Engineer: The surface this nanobody covers combines two helical phenylalanines, a stretch of strands and the loops nearby. It belongs to an OsmC family peroxiredoxin from Cytophagales.

The target sequence is: MKQHKAKAQWNGSLKEGNGEFETGRGNVKTGYSFASRFGDDTKATSPEELIGAAHAGCFSMFLSALVDKQNLKADYIKTNADVTLGETDGAPTILKIALTTEAKIPNMQDSDFQKLVKDAKTGCPVSKALASVPEITVSATLTE

The starting nanobody is: EVQLVESGGGLVQAGGSLRLSCVASGIGASIIFMAWYRQPPGNERDWVATILNSSTRYADSVKGRFTVSRDNAKNTLYLQMNSLEPEDTATYYCWDVILRIWGQGTLVTVSS

Structure prediction before any mutation:
Amino acid sequence: MKQHKAKAQWNGSLKEGNGEFETGRGNVKTGYSFASRFGDDTKATSPEELIGAAHAGCFSMFLSALVDKQNLKADYIKTNADVTLGETDGAPTILKIALTTEAKIPNMQDSDFQKLVKDAKTGCPVSKALASVPEITVSATLTE
Amino acid sequence: EVQLVESGGGLVQAGGSLRLSCVASGIGASIIFMAWYRQPPGNERDWVATILNSSTRYADSVKGRFTVSRDNAKNTLYLQMNSLEPEDTATYYCWDVILRIWGQGTLVTVSS
């Protein structure tokens, strides 16, 4: 079993305060706030953006492994995540994660690619950890 | 202490319009992530609409007739209700989704 560590610190009140995320190795360190999470501030991040990045990263890596099993090699797999924060039964809730993927994989047929995309969606550990999100979608395009 | 106070309820004829207000006050008060609920007489509270920043969502029964807006300078949330029907009769509440605080409610009665 392997442990991966992370930490966060929140300073001050909810509305006026600020926070910082840090990965356990210290190589990603970034701020967040009430304004960046709920408002219009685009200079800081949010818990929802970090979830999106983790999901997109896990999905892309898992898809790459499935491509390797086909004796092919991806030139690249680019995945964007759109994480929707809303409300359910009066409580803040992540309602949806939409993944959009573009991949360049020489010699791969689109029908085989789409099967691997489906398998990666359900098989990636972060997708499994986020199973309580009501809607998770993947839209994937194989490019030339 | 954060408080939410609704106002603007009253008696209105079917087909009419009414605008409700919800004023948030106190240290830490915000209207960025809010919802409107209503409680018809003898029934449970029903969800009406939610606003998170500029994004809004409405219950099917009110979509196209009700509009949520806010005035950040006044720390006030609005519910514009048009084409009112007797079925819209209820006590209307605002709800702070983050702090999980209810307002006191304002009664809307829509007569035939």

How do they meet?

Analyst: The structures are models, and every effect on binding is an estimate untested by experiment. Numbering is sequential along each chain, without an antibody scheme. Binder I32 in CDR1 and I98 in CDR3 rest against target F34 and F38, and binder F33 and L52 also touch F38. Binder V97 lies against target E87, A91 and P92. Binder Y37 and T50 hydrogen-bond to target E87, and binder Y37, W95 and R100 to the backbone of target G90.

Engineer: Taking that nanobody as the baseline for mutation, is binding preserved with S30→V?

Analyst: Yes, it is predicted to be essentially preserved. In CDR1, valine keeps serine's contact with target F34 and adds target K15, but binder A29 loses its backbone hydrogen bond to that lysine. The changes may offset each other, and the baseline stays.

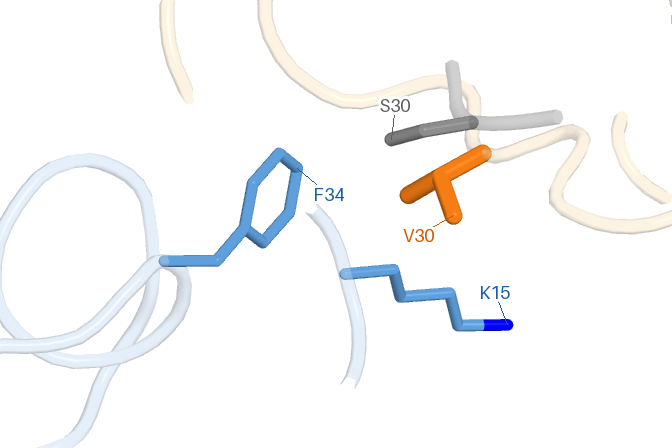
S30→V beside target K15 and F34, with the old side chain gray, the new one orange and target residues blue. In every panel, a dashed line is a polar contact in that particular model; only those that persist from model to model count as bonds in the text.

Engineer: Is a design with I32→L, T50→A and R100→Y worth pursuing?

Analyst: No, it is predicted to bind far worse. The original residues span all three CDRs: I32 touches the target phenylalanines, T50 bonds to target E87, and R100 to the backbone of target G90. The variant cannot be placed reliably, so its contacts are unknown and no single mutation takes the blame. All three are dropped.

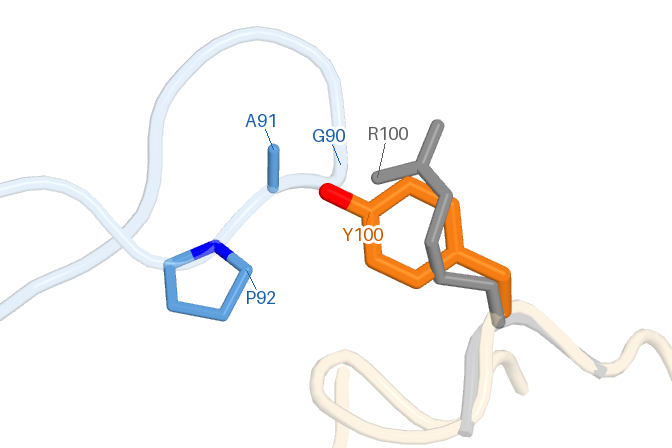
R100→Y near target G90, A91 and P92, with the variant laid onto the earlier pose.

Engineer: How would you describe the impact of R57→K?

Analyst: Negligible, by the prediction. The CDR2 arginine hydrogen-bonds to the backbone of target E87, while the shorter lysine makes no lasting contact. That bond seems to contribute little. The baseline keeps arginine.

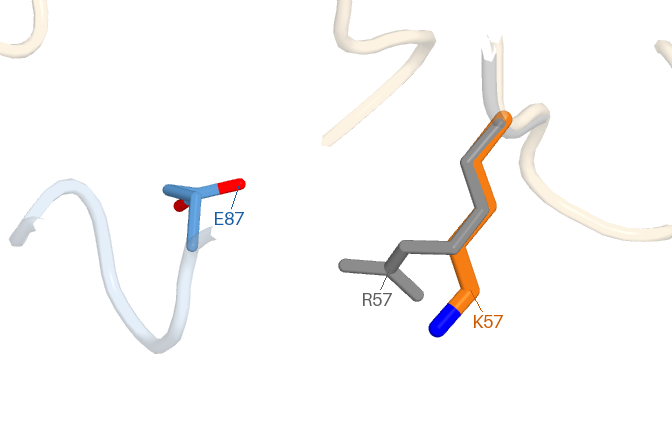
R57→K beside target E87.

Engineer: Would S30→F with V97→H make a stronger or weaker binder?

Analyst: Much weaker in the model, so neither is kept. Binder S30 touches target F34, and V97 fits against target E87, A91 and P92, but the variant finds no dependable binding position. A larger, more polar histidine may fit valine's place poorly, though the pair leaves the cause open.

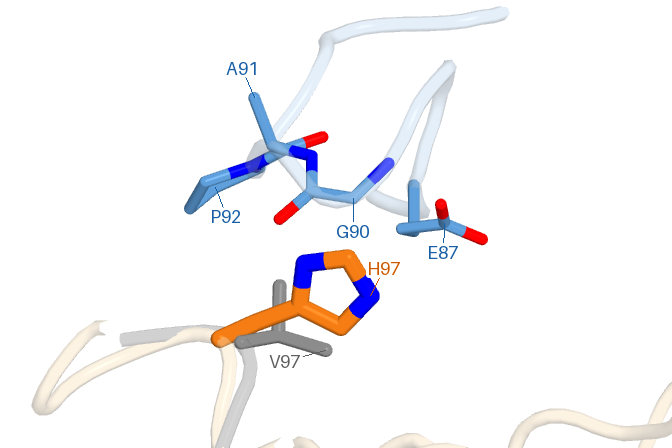
V97→H superimposed on the earlier pose, near target E87, G90, A91 and P92.

Engineer: Does V97→N with I98→M hurt or help?

Analyst: It hurts predicted binding badly, and the baseline stands. These CDR3 neighbors ordinarily cover the target from P92 across to F34 and F38; after mutation, no convincing complex forms. Replacing branched hydrocarbons with a polar amide and a flexible methionine may loosen that fit.

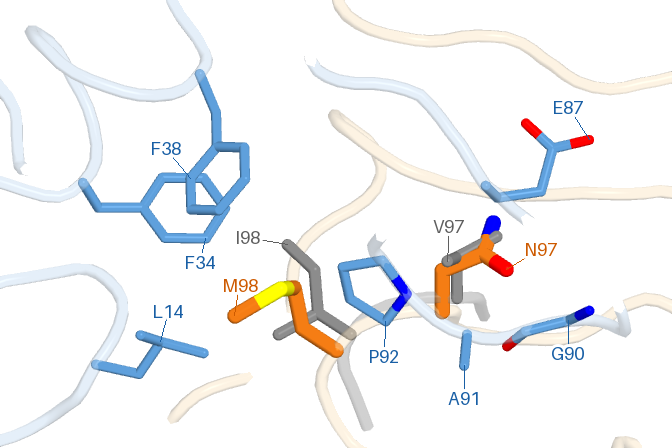
V97→N and I98→M among target L14, F34, F38, E87 and P92.

Engineer: Is binding preserved with I32→N alone?

Analyst: No, it is expected to fall sharply, so isoleucine stays. It lies against target F34 and F38, whereas asparagine leaves the nanobody without a reliable placement. Those aromatic rings probably need a nonpolar partner, since they offer an amide little in return for shedding water.

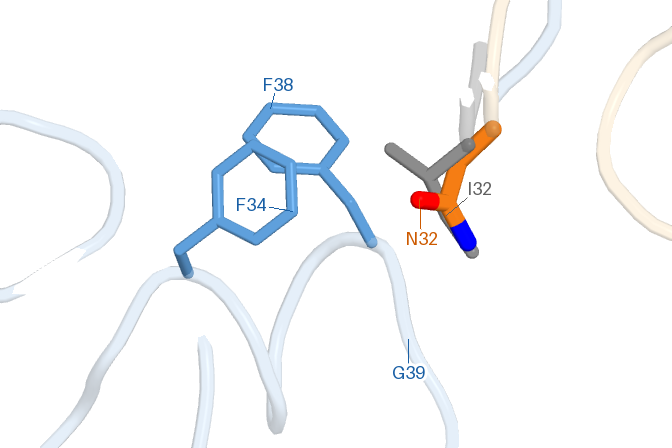
I32→N beside target F34, F38 and G39.

Engineer: Is T50→W worth pursuing?

Analyst: Yes, it is predicted to bind better. This CDR2 position trades threonine's hydrogen bond to target E87 for packing against target G86, E87 and L95. Binder R57 also loses its bond to the target backbone. The broad indole ring plausibly covers enough surface to outweigh both losses. This design becomes the baseline.

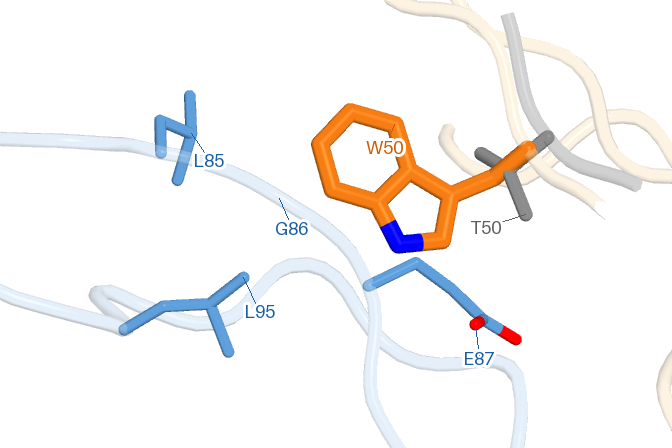
T50→W beside target L85, G86, E87 and L95.

Engineer: What is the impact of S30→G with N53→K?

Analyst: Strongly negative, the prediction says. Glycine gives up contact with target F34 and makes a backbone hydrogen bond to target K15, while binder A29 goes from bonding with that lysine to resting against it. In CDR2, K53 keeps asparagine's contacts with target G39, adds target F38, and replaces a hydrogen bond to target D40 with a salt bridge. These contacts don't explain so large a drop. Neither mutation is kept.

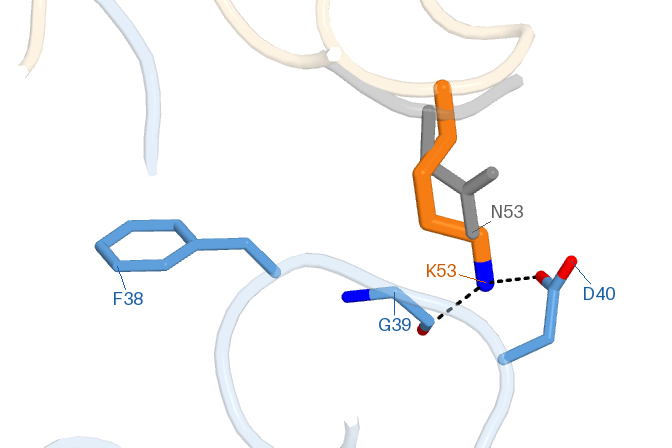
N53→K beside target F38, G39 and D40.

Engineer: Would you call a design with F33→W, V97→I and R100→Y stronger or weaker?

Analyst: Far weaker, as computed. In the baseline, F33 of CDR1 nestles among target F38, L85, G86, E87 and P92, binder V97 shares the last two, and binder R100 only grazes the target. The variant has no trustworthy pose. Enlarging two side chains against the same patch may crowd it. The baseline is unchanged.

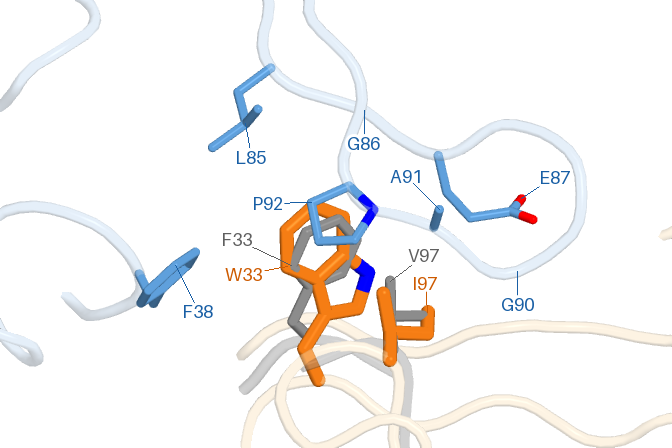
F33→W and V97→I near target F38, L85, E87, A91 and P92.

Engineer: Say whether G28→Q with I98→L hurts or helps.

Analyst: It helps predicted binding. Leucine keeps isoleucine's contacts with target F34 and F38 and also reaches target L14. In CDR1, glutamine brushes target S13 and K15, where glycine brushed only K15, and binder I32 loses contact with target G39. Leucine's different branching may suit this hydrophobic patch, but its effect isn't isolated. Both mutations join the baseline.

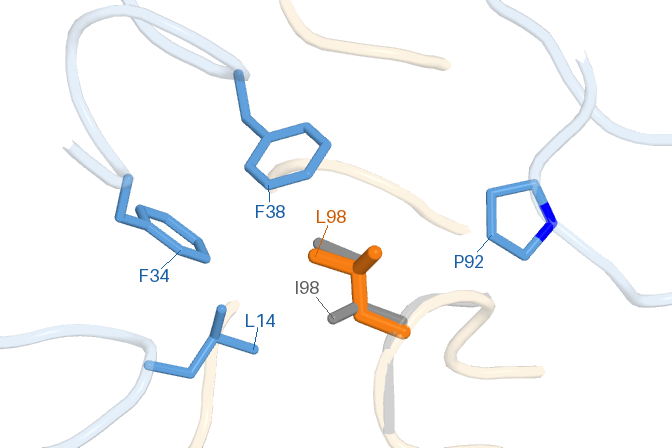
I98→L among target L14, F34, F38 and P92.

Engineer: Does binding survive L98→N?

Analyst: No, it is predicted to be greatly reduced. Leucine's packing against target L14, F34 and F38 gives way to an uncertain placement. Asparagine is similar in size, so polarity is the likely problem, as at binder position 32. Leucine stays.

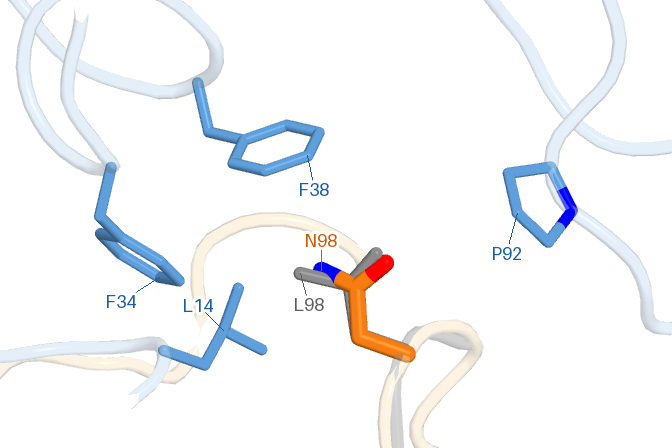
L98→N laid onto the earlier pose, near target L14, F34, F38 and P92.

Engineer: Is I27→V worth pursuing?

Analyst: Not for binding, which is modelled as about the same. Either residue at this CDR1 position only skims target K15, so removing a carbon probably matters little. The baseline retains isoleucine.

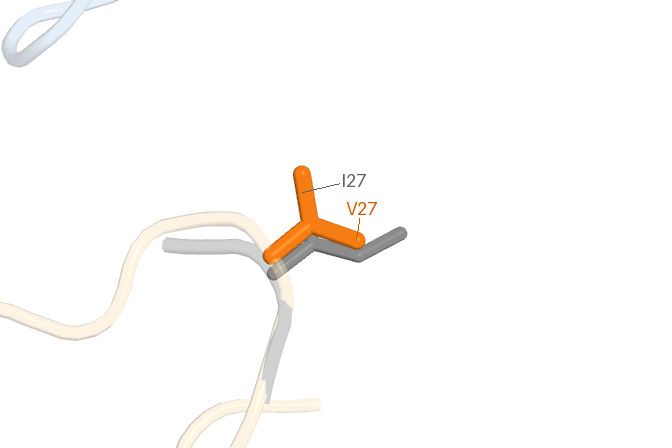
I27→V, with no target residue close enough to be drawn.

Engineer: How would you describe the impact of L52→Y, V97→I and L98→D?

Analyst: Very negative for predicted binding, and none is adopted. Binder L52 in CDR2 normally touches target F38 and L85, V97 meets the patch around target P92, and L98 covers target L14, F34 and F38. The variant yields no credible arrangement. A charge at 98 would plausibly be costly, given the asparagine result, but the other mutations may contribute.

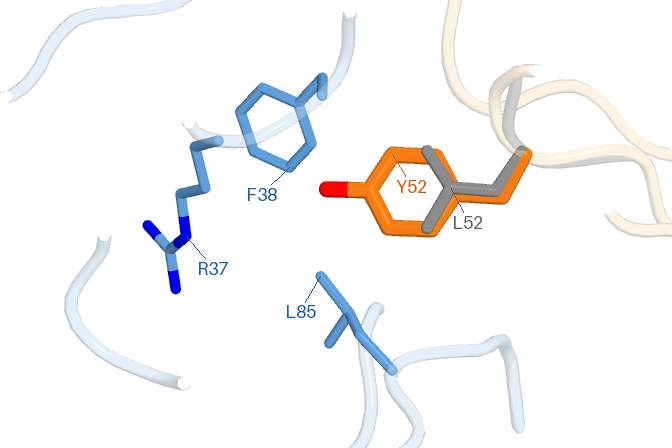
L52→Y overlaid on the earlier pose, beside target R37, F38 and L85.

Engineer: With S30→F, W50→F and V97→T, is the binder stronger or weaker?

Analyst: Weaker in the prediction, so the baseline holds. Binder F30 reaches target L14, K15 and F34, where serine now only grazes F34. Binder F50 and T97 touch the same target residues as their predecessors. A smaller ring at 50 or a hydroxyl at 97 may make poorer use of those contacts, but the contacts alone don't settle it.

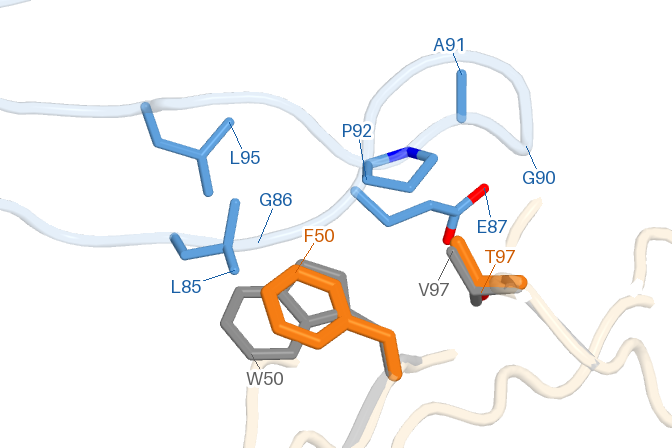
W50→F and V97→T near target G86, E87, A91, P92 and L95.

Engineer: Do I31→V, I32→V and L99→D together hurt or help?

Analyst: They help, according to the model. In CDR3, D99 forms a salt bridge with target K15, where leucine had no consistent contact. Binder V32 still meets both target phenylalanines, and position 31 has no steady partner before or after. The backbone hydrogen bond to target K15 passes from binder A29 to Q28, while binder F33 loses target L85 and binder L98 loses target L14. The charge pair is a plausible source of the gain, though not isolated. All three enter the baseline.

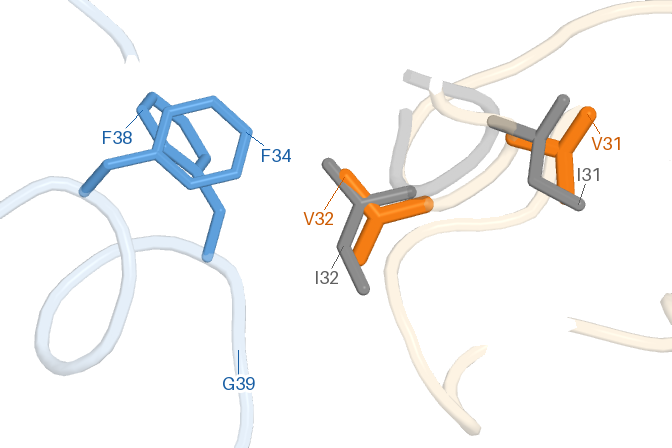
I31→V and I32→V with target F34, F38 and G39.

Engineer: Is binding preserved with L52→F and R57→W?

Analyst: No, computed binding drops steeply, and both are discarded. Binder L52 fits against target F38 and L85, while R57 lightly touches target T84. With the two aromatic replacements, the nanobody has no well-defined placement. Added bulk at 52 could explain both this and the tyrosine design, but neither changes that position alone.

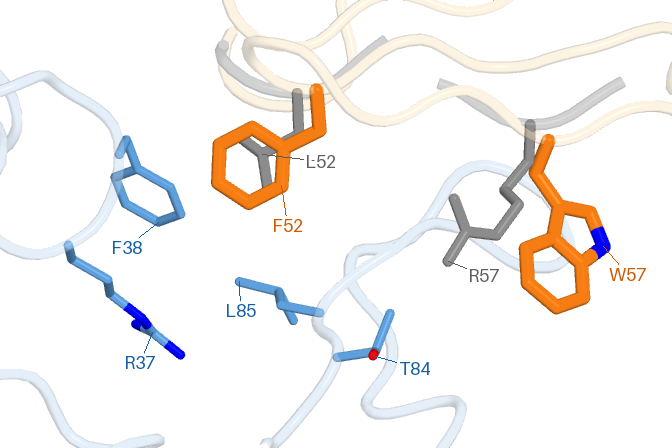
L52→F and R57→W near target R37, F38, T84 and L85.

Engineer: Which design comes out best overall?

Analyst: The one carrying G28→Q, I31→V, I32→V, T50→W, I98→L and L99→D. It is predicted to bind far better than the start, with a confidently modelled interface.

Its sequence is: EVQLVESGGGLVQAGGSLRLSCVASGIQASVVFMAWYRQPPGNERDWVAWILNSSTRYADSVKGRFTVSRDNAKNTLYLQMNSLEPEDTATYYCWDVLDRIWGQGTLVTVSS

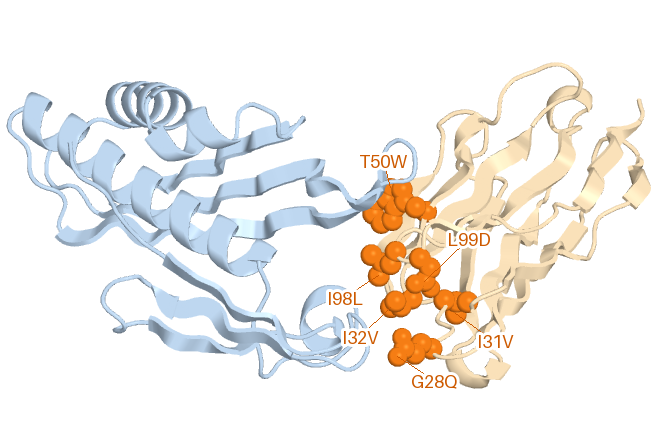
The whole final complex, with the target pale blue, the binder pale orange and side chains that differ from the start as orange spheres.

Engineer: What does this target want from a binder?

Analyst: The predictions favor branched, nonpolar side chains against target F34 and F38, here binder V32 and L98. Along the target strands, they favor a broad tryptophan at binder position 50, with F33, L52 and V97 completing the packing. Polar contacts surround this core: binder Y37, W47 and W50 hydrogen-bond to target E87, binder Y37 and W95 to target G90, and binder N53 to target G39 and D40. Target K15 pairs with an acid at binder position 99 and the backbone of binder Q28.

The clearest thing to avoid is a polar residue like asparagine at binder position 32 or 98. The predictions also disfavor designs that replace binder V97, enlarge F33 or L52, or pair S30→G with N53→K, although that evidence comes entirely from combined mutations.